Side-chain replacements in a minibinder against a bacterial DUF503 domain-containing protein

Target, the DUF503 domain-containing protein: MVVGVWRVELHIPYAQNLKEKRSILQSILVKSRNRFNVSIAELDFHDKWQRSVMGVAYVNSDAKKAEDVFTSIRDIFEETGDVIIIREEISFYSLER

Starting minibinder, 63 residues: MSLKELKEKKAIIYMKSDAIHNKQKNDPDLSKKEDEKLDAKLYDLFMELGEVMQQIKAEEAKQ

A model of the two together, with the target as the first chain:
Amino acid sequence: MVVGVWRVELHIPYAQNLKEKRSILQSILVKSRNRFNVSIAELDFHDKWQRSVMGVAYVNSDAKKAEDVFTSIRDIFEETGDVIIIREEISFYSLER
Amino acid sequence: MSLKELKEKKAIIYMKSDAIHNKQKNDPDLSKKEDEKLDAKLYDLFMELGEVMQQIKAEEAKQ
């Protein structure tokens, strides 16, 4: 069993209030969840309009499948131009069995 | 600008943005107005970072 974890720092340059930020992030969350069986949530900067940290977790049999899913979700993040990925980190954790 | 120079610029932007965030997190006397000024500096840094990262992608695609 492999758990992939992807931590993504975002700049949201055109959000003018928390409501606009939440609308942008919710669109990304909904699209990601509809296409992939992932857990995705905001991890930091909840009170800042133009910043966010998002976390994505995915369980599968191998790390390559998790990497492919994260690449596809990165494309979702970038498709509208509403967010800029400013930093990211991917980690994999293997559990026996 | 060369790929090496672009990556150095990216590292400098990260260093500056990290320093600003550390001040926002660790300064107990930071006023709301000062925090907003620091956020404005972060905005400019992150816009510049986005441009640098696009230029890095373009240079890597050539090589």

The site comprised target strand residues, including H11, R51 and I84 to R87, and loop residues P13, F45, K48 and Q50. From binder helix 1, Y14 lay against target I86 and R87 and hydrogen-bonded to the I86 backbone, D18 paired with R87, and H21 touched F45. From helix 2, D35 and D39 paired with target K48, while Y43, F46, M47 and L49 together covered target H11, P13, Q50, R51 and I86.

All structures and binding effects were computed, and none was measured. Replacements refer to the binder, and each mutant was compared with the parent sequence, the best design at that point.

1. With H21→V + D39→E + F46→T + M53→Y, predicted affinity fell sharply. The mutant could not be placed reliably on the target. Threonine removed the ring that had rested on target H11, R51 and I86, a possible cost that could not be separated from the other replacements.

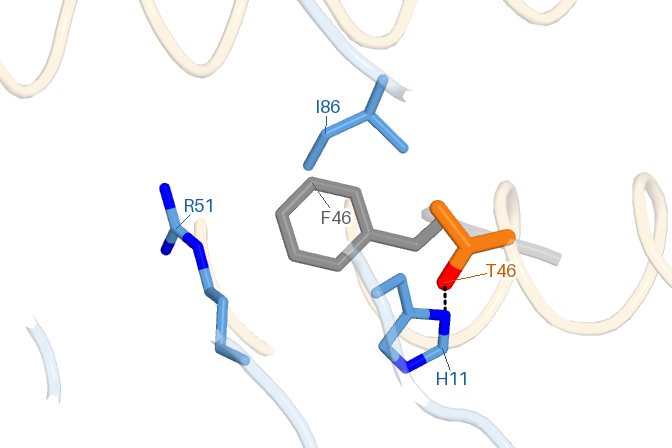
F46→T beside target H11, R51 and I86, with the old side chain gray, the new one orange and target residues blue. Dashes in these pictures mark polar contacts in a single prediction; the text counts only contacts that most of the models share.

2. H21→Q left predicted binding about the same and was not kept. This helix 1 position moved from target F45 to R51, which also gained a hydrogen bond from binder Q24 and a salt bridge from binder D39. The new polar contacts may have offset the lost aromatic packing.

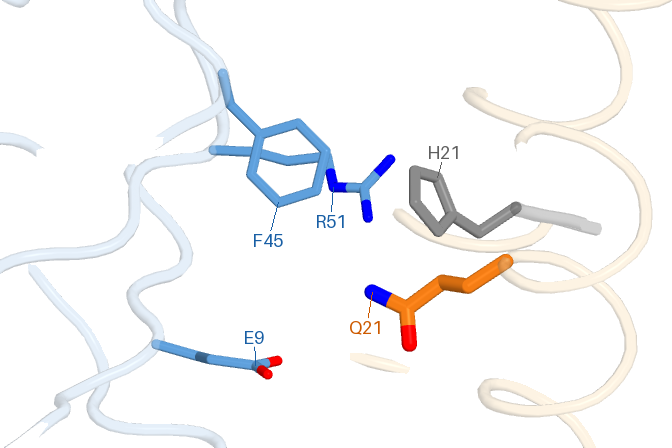
H21→Q with target E9, F45 and R51.

3. D39→A + Y43→K + M47→L was predicted to be severely damaging. No dependable binding geometry emerged. Alanine could not preserve the salt bridge to target K48, and lysine lacked the ring that had covered target H11, P13 and Q50, so either loss on helix 2 may have contributed.

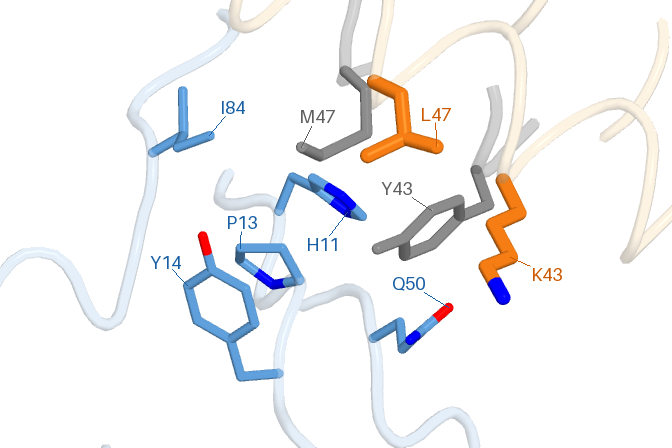
Y43→K + M47→L near target H11, P13 and Q50.

4. Predicted binding was weaker for Y14→L + D39→Q + F46→Y + M53→L. The binder shifted, with L14 lacking the hydrogen bond to the target I86 backbone, and the salt bridges to target K48 disappeared. Binder L53 now reached target H11, I84 and I86, but this and other new contacts apparently did not compensate.

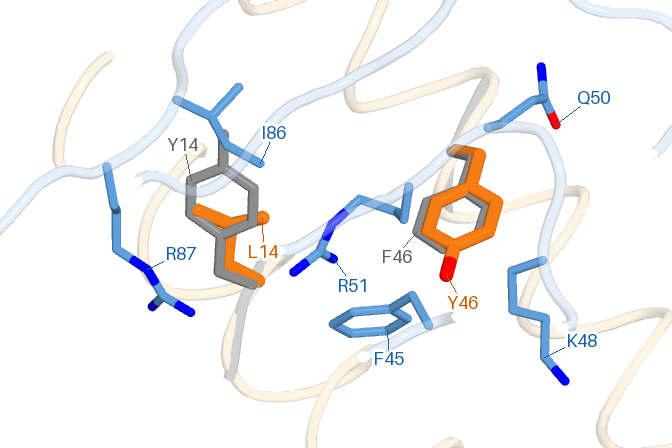
F46→Y + Y14→L near target Q50, R51, I86 and R87, with the old binder laid onto the new pose.

5. M53→E alone was predicted to impair binding. The helix 2 methionine had only grazed target I85 and I86, and glutamate made no lasting contact. A charge near these hydrophobic residues, with no target partner, was plausibly unfavorable.

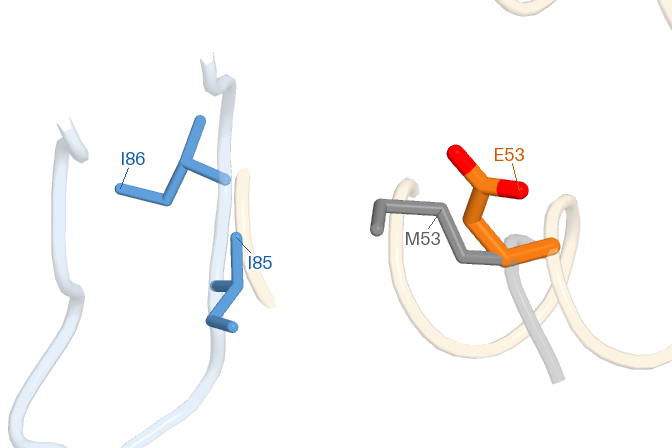
M53→E with target I85 and I86.

6. Predicted affinity fell with Y14→W + M15→A + K33→E + F46→Y. Tryptophan kept the backbone hydrogen bond to target I86 but stopped packing against that residue, and binder M47 lost target P13. Y46 kept the phenylalanine's contacts, while positions 15 and 33 stayed off the interface. Reduced packing may explain the decline, though no replacement was isolated.

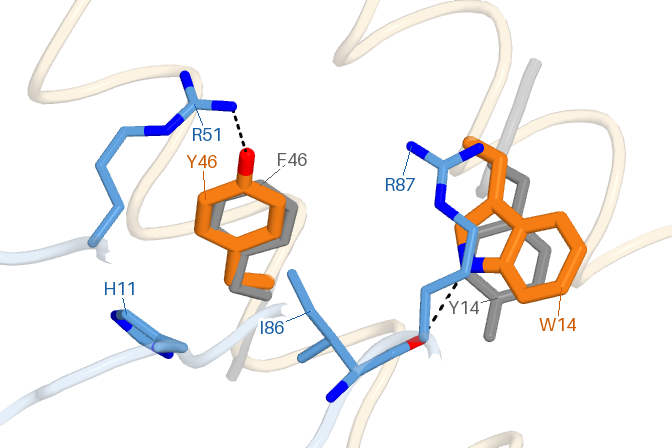
F46→Y + Y14→W beside target H11, R51, I86 and R87.

7. The Y14→F + F46→L + G50→N mutant was less likely to bind, by the model. Its position on the target was uncertain. Phenylalanine lacks the hydroxyl with which tyrosine could bond to the target I86 backbone, but the two helix 2 replacements could also have been responsible.

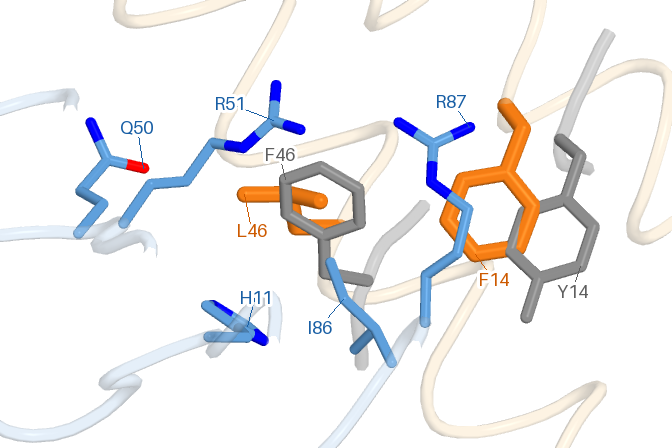
F46→L + Y14→F near target H11, R51, I86 and R87.

8. Q24→E + D35→E + Y43→L + F46→L made predicted binding much weaker. The modelled complex was too uncertain to assign contacts. The leucines preserved hydrophobic character but removed both rings from around target H11, suggesting that shape or reach mattered there, although the glutamates may have contributed.

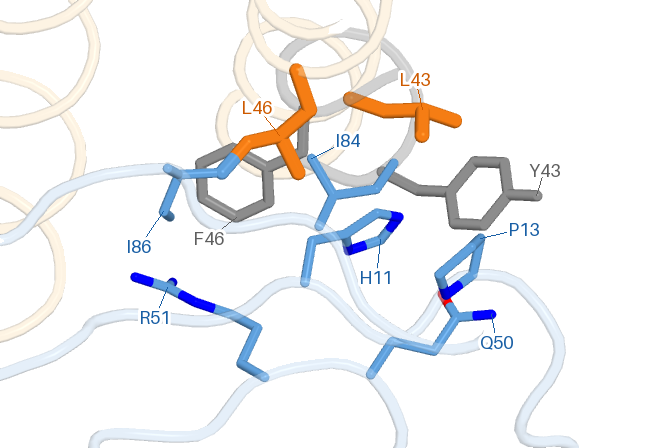
F46→L + Y43→L with target H11, P13, Q50, R51 and I86.

9. F46→D was predicted to be tolerated, with little change in binding, and was not carried forward. Aspartate still touched target H11 and formed a salt bridge with R51. That pairing may have balanced the loss of its contact with target I86 and of binder M47's contact with P13. A ring at position 46 therefore appeared dispensable.

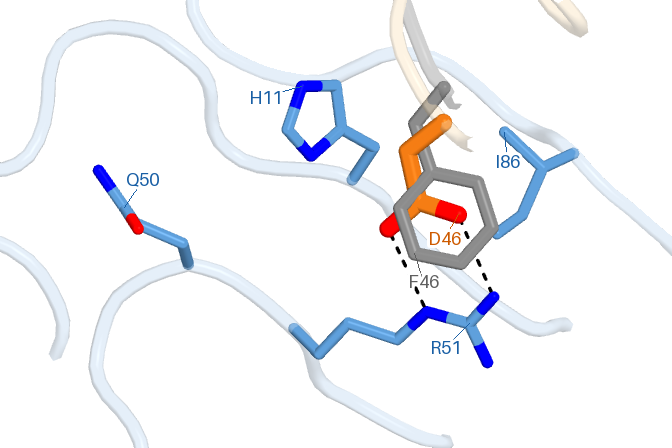
F46→D among target H11, Q50, R51 and I86.

10. For D35→F + F46→V + M47→W, predicted affinity fell steeply. No reliable pose was obtained. Phenylalanine removed a charge partner of target K48, valine offered neither a ring nor an acid to target R51, and tryptophan may have been too bulky beside target P13.

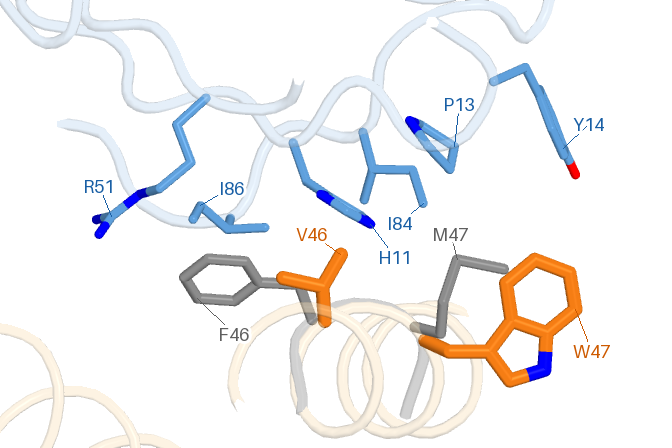
F46→V + M47→W near target H11, P13, R51 and I86, with the mutant laid onto the earlier pose.

11. With G50→H, predicted affinity rose, and this mutant became the parent sequence. Glycine had scarcely reached target I84, whereas histidine packed against it. The added side chain probably filled unused space over the strand, and replacing a flexible glycine may also have steadied helix 2.

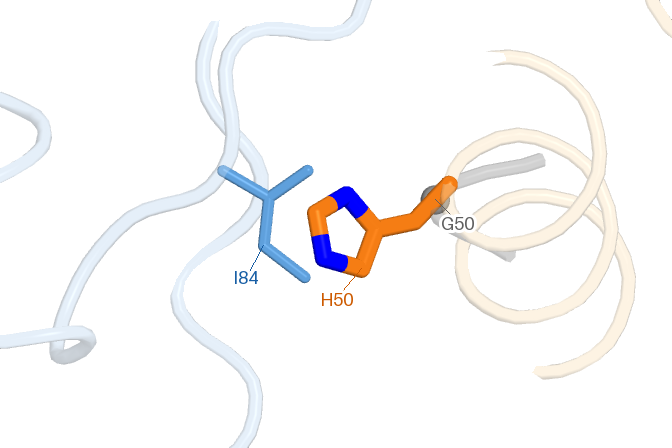
G50→H beside target I84.

12. Y14→W + H21→Q + M53→L was predicted to improve binding, and all three were carried forward. Binder Q21 touched target F45 and R51 and, like Q24, hydrogen-bonded to R51, while binder K25 gained packing against F45. W14 retained the bond to the target I86 backbone, L53 remained marginal, and binder D18 came near the like-charged target E9. The network around R51 was a plausible source of the gain, but H21→Q alone had been neutral in the earlier parent, so no single replacement earned the credit.

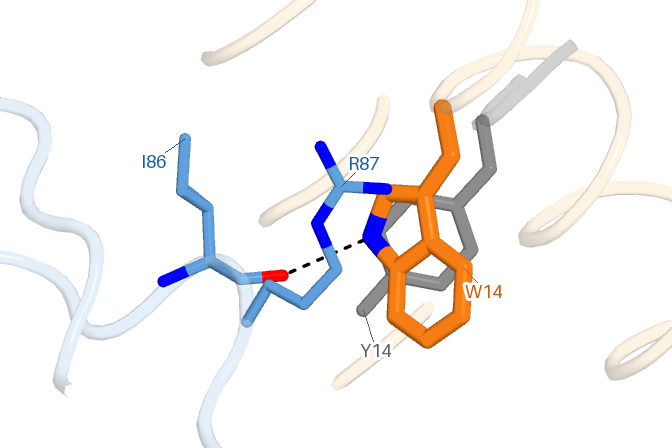
Y14→W with target I86 and R87.

13. L42→Y was predicted to impair binding greatly. The helix 2 leucine had rested against target R51. Tyrosine kept that contact and added hydrogen bonds to target E9 and R51, but neighboring binder Y43 left target P13 and gained R51. The larger ring may have disturbed the local fit, although the contacts did not fully explain so large a decline.

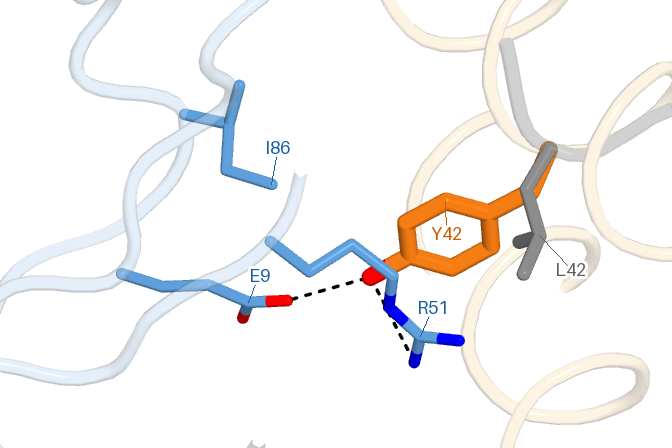
L42→Y near target E9, R51 and I86.

14. By the model, Q24→Y + L42→D + M47→L + H50→W was far less likely to bind. Its contacts could not be established. In the parent, Q24 had hydrogen-bonded to target R51, and L42, M47 and H50 had packed against target R51, H11 and I84, respectively. Altered size or charge at any of these could have spoiled the fit.

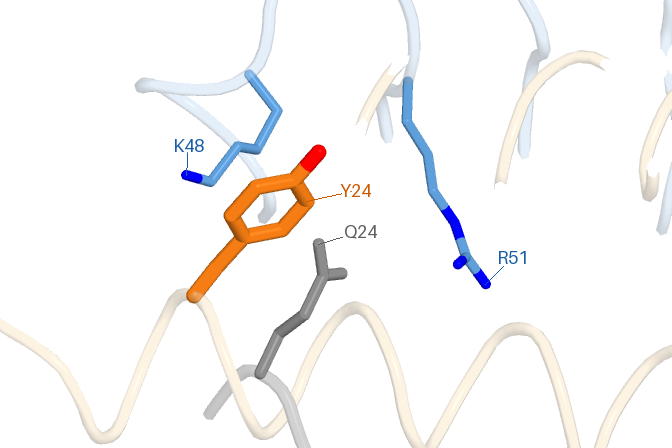
Q24→Y with target K48 and R51.

15. Predicted binding was stronger with M15→A + K37→E + L38→Y + Y43→H, which became the parent sequence. Histidine preserved the packing against target H11 and P13 and hydrogen-bonded to Q50, so a smaller polar ring seemed to suit this patch. The other three positions made no sustained target contact before or after, but indirect effects on the helices could not be excluded.

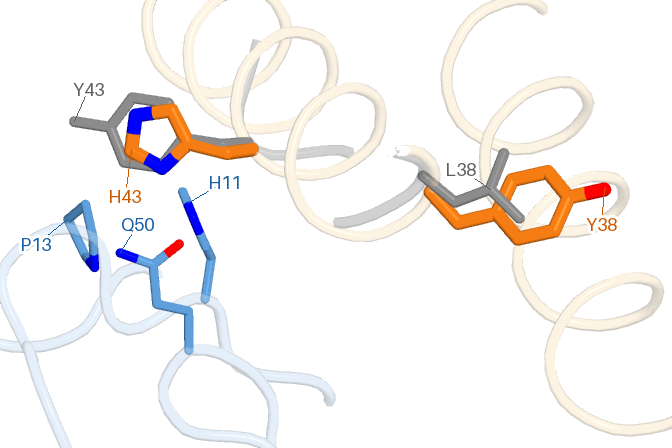
Y43→H + L38→Y shown with target H11, P13 and Q50.

16. D39→E lowered predicted affinity. The longer acid kept the salt bridges to target K48 and R51, yet on helix 1, binder K25 lost both its salt bridge to target D44 and its packing against F45. The extra methylene may have nudged the binder, at a cost exceeding any relief from separating binder D18 and target E9.

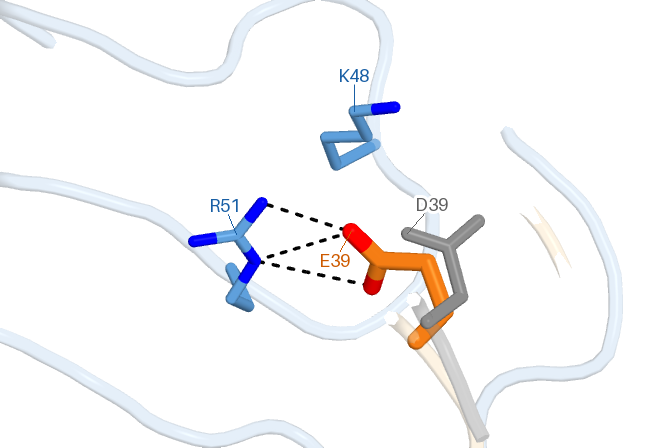
D39→E beside target K48 and R51.

17. K25→A + F46→Y + H50→S + L53→K was predicted to be highly damaging. Alanine gave up target D44 and F45, Y46 lost target R51, and binder Q21 lost its F45 packing and R51 hydrogen bond. S50 still touched target I84. New hydrogen bonds, including one from K53 to the target I85 backbone, apparently could not offset the losses.

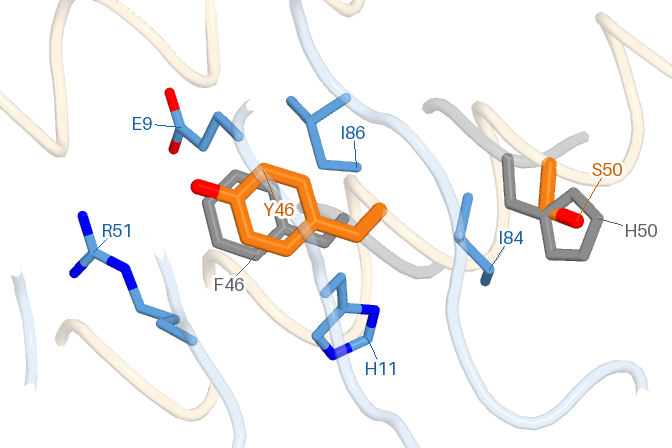
F46→Y + H50→S near target H11, R51, I84 and I86.

The best design overall was mutant 15, carrying Y14→W + M15→A + H21→Q + K37→E + L38→Y + Y43→H + G50→H + M53→L. Its predicted binding was much stronger than that of the starting design, and its interface was modelled with confidence.

Final sequence: MSLKELKEKKAIIWAKSDAIQNKQKNDPDLSKKEDEEYDAKLHDLFMELHEVLQQIKAEEAKQ

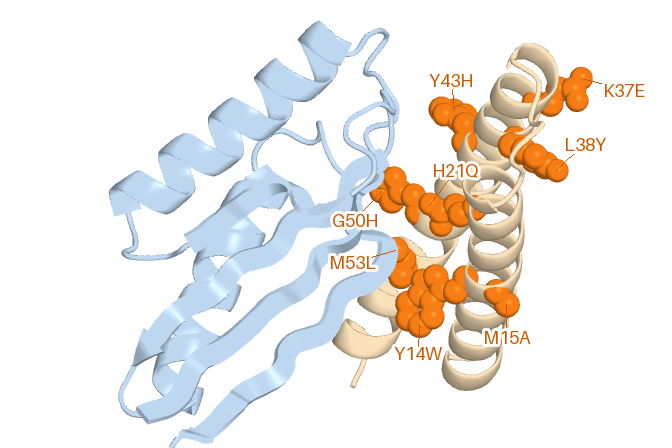
The final complex, with the target pale blue, the binder pale orange and side chains that differ from the start as orange spheres.

On helix 1, the predictions favored an aromatic hydrogen-bond donor at position 14 for the target I86 backbone, with D18 paired to target R87. Glutamines at 21 and 24 bonded to target R51, and lysine at 25 spanned target D44 and F45. These preferences rested mainly on contacts and combined replacements.

On helix 2, they favored acids at 35 and 39 facing target K48, with aspartate preferred to glutamate at 39. Leucine at 42 suited target R51, and a polar ring at 43 suited target H11, P13 and Q50. Position 46 accepted either phenylalanine for packing or aspartate for target R51, while M47 and L49 supplied hydrophobic cover. Histidine at 50, against target I84, was the only gain isolated to one replacement.

The predictions disfavored tyrosine at 42, glutamate at 53, and combinations that removed the ring at 43 or the charged partners of target K48 and D44. Added hydrogen bonds did not ensure stronger predicted binding when existing packing was lost.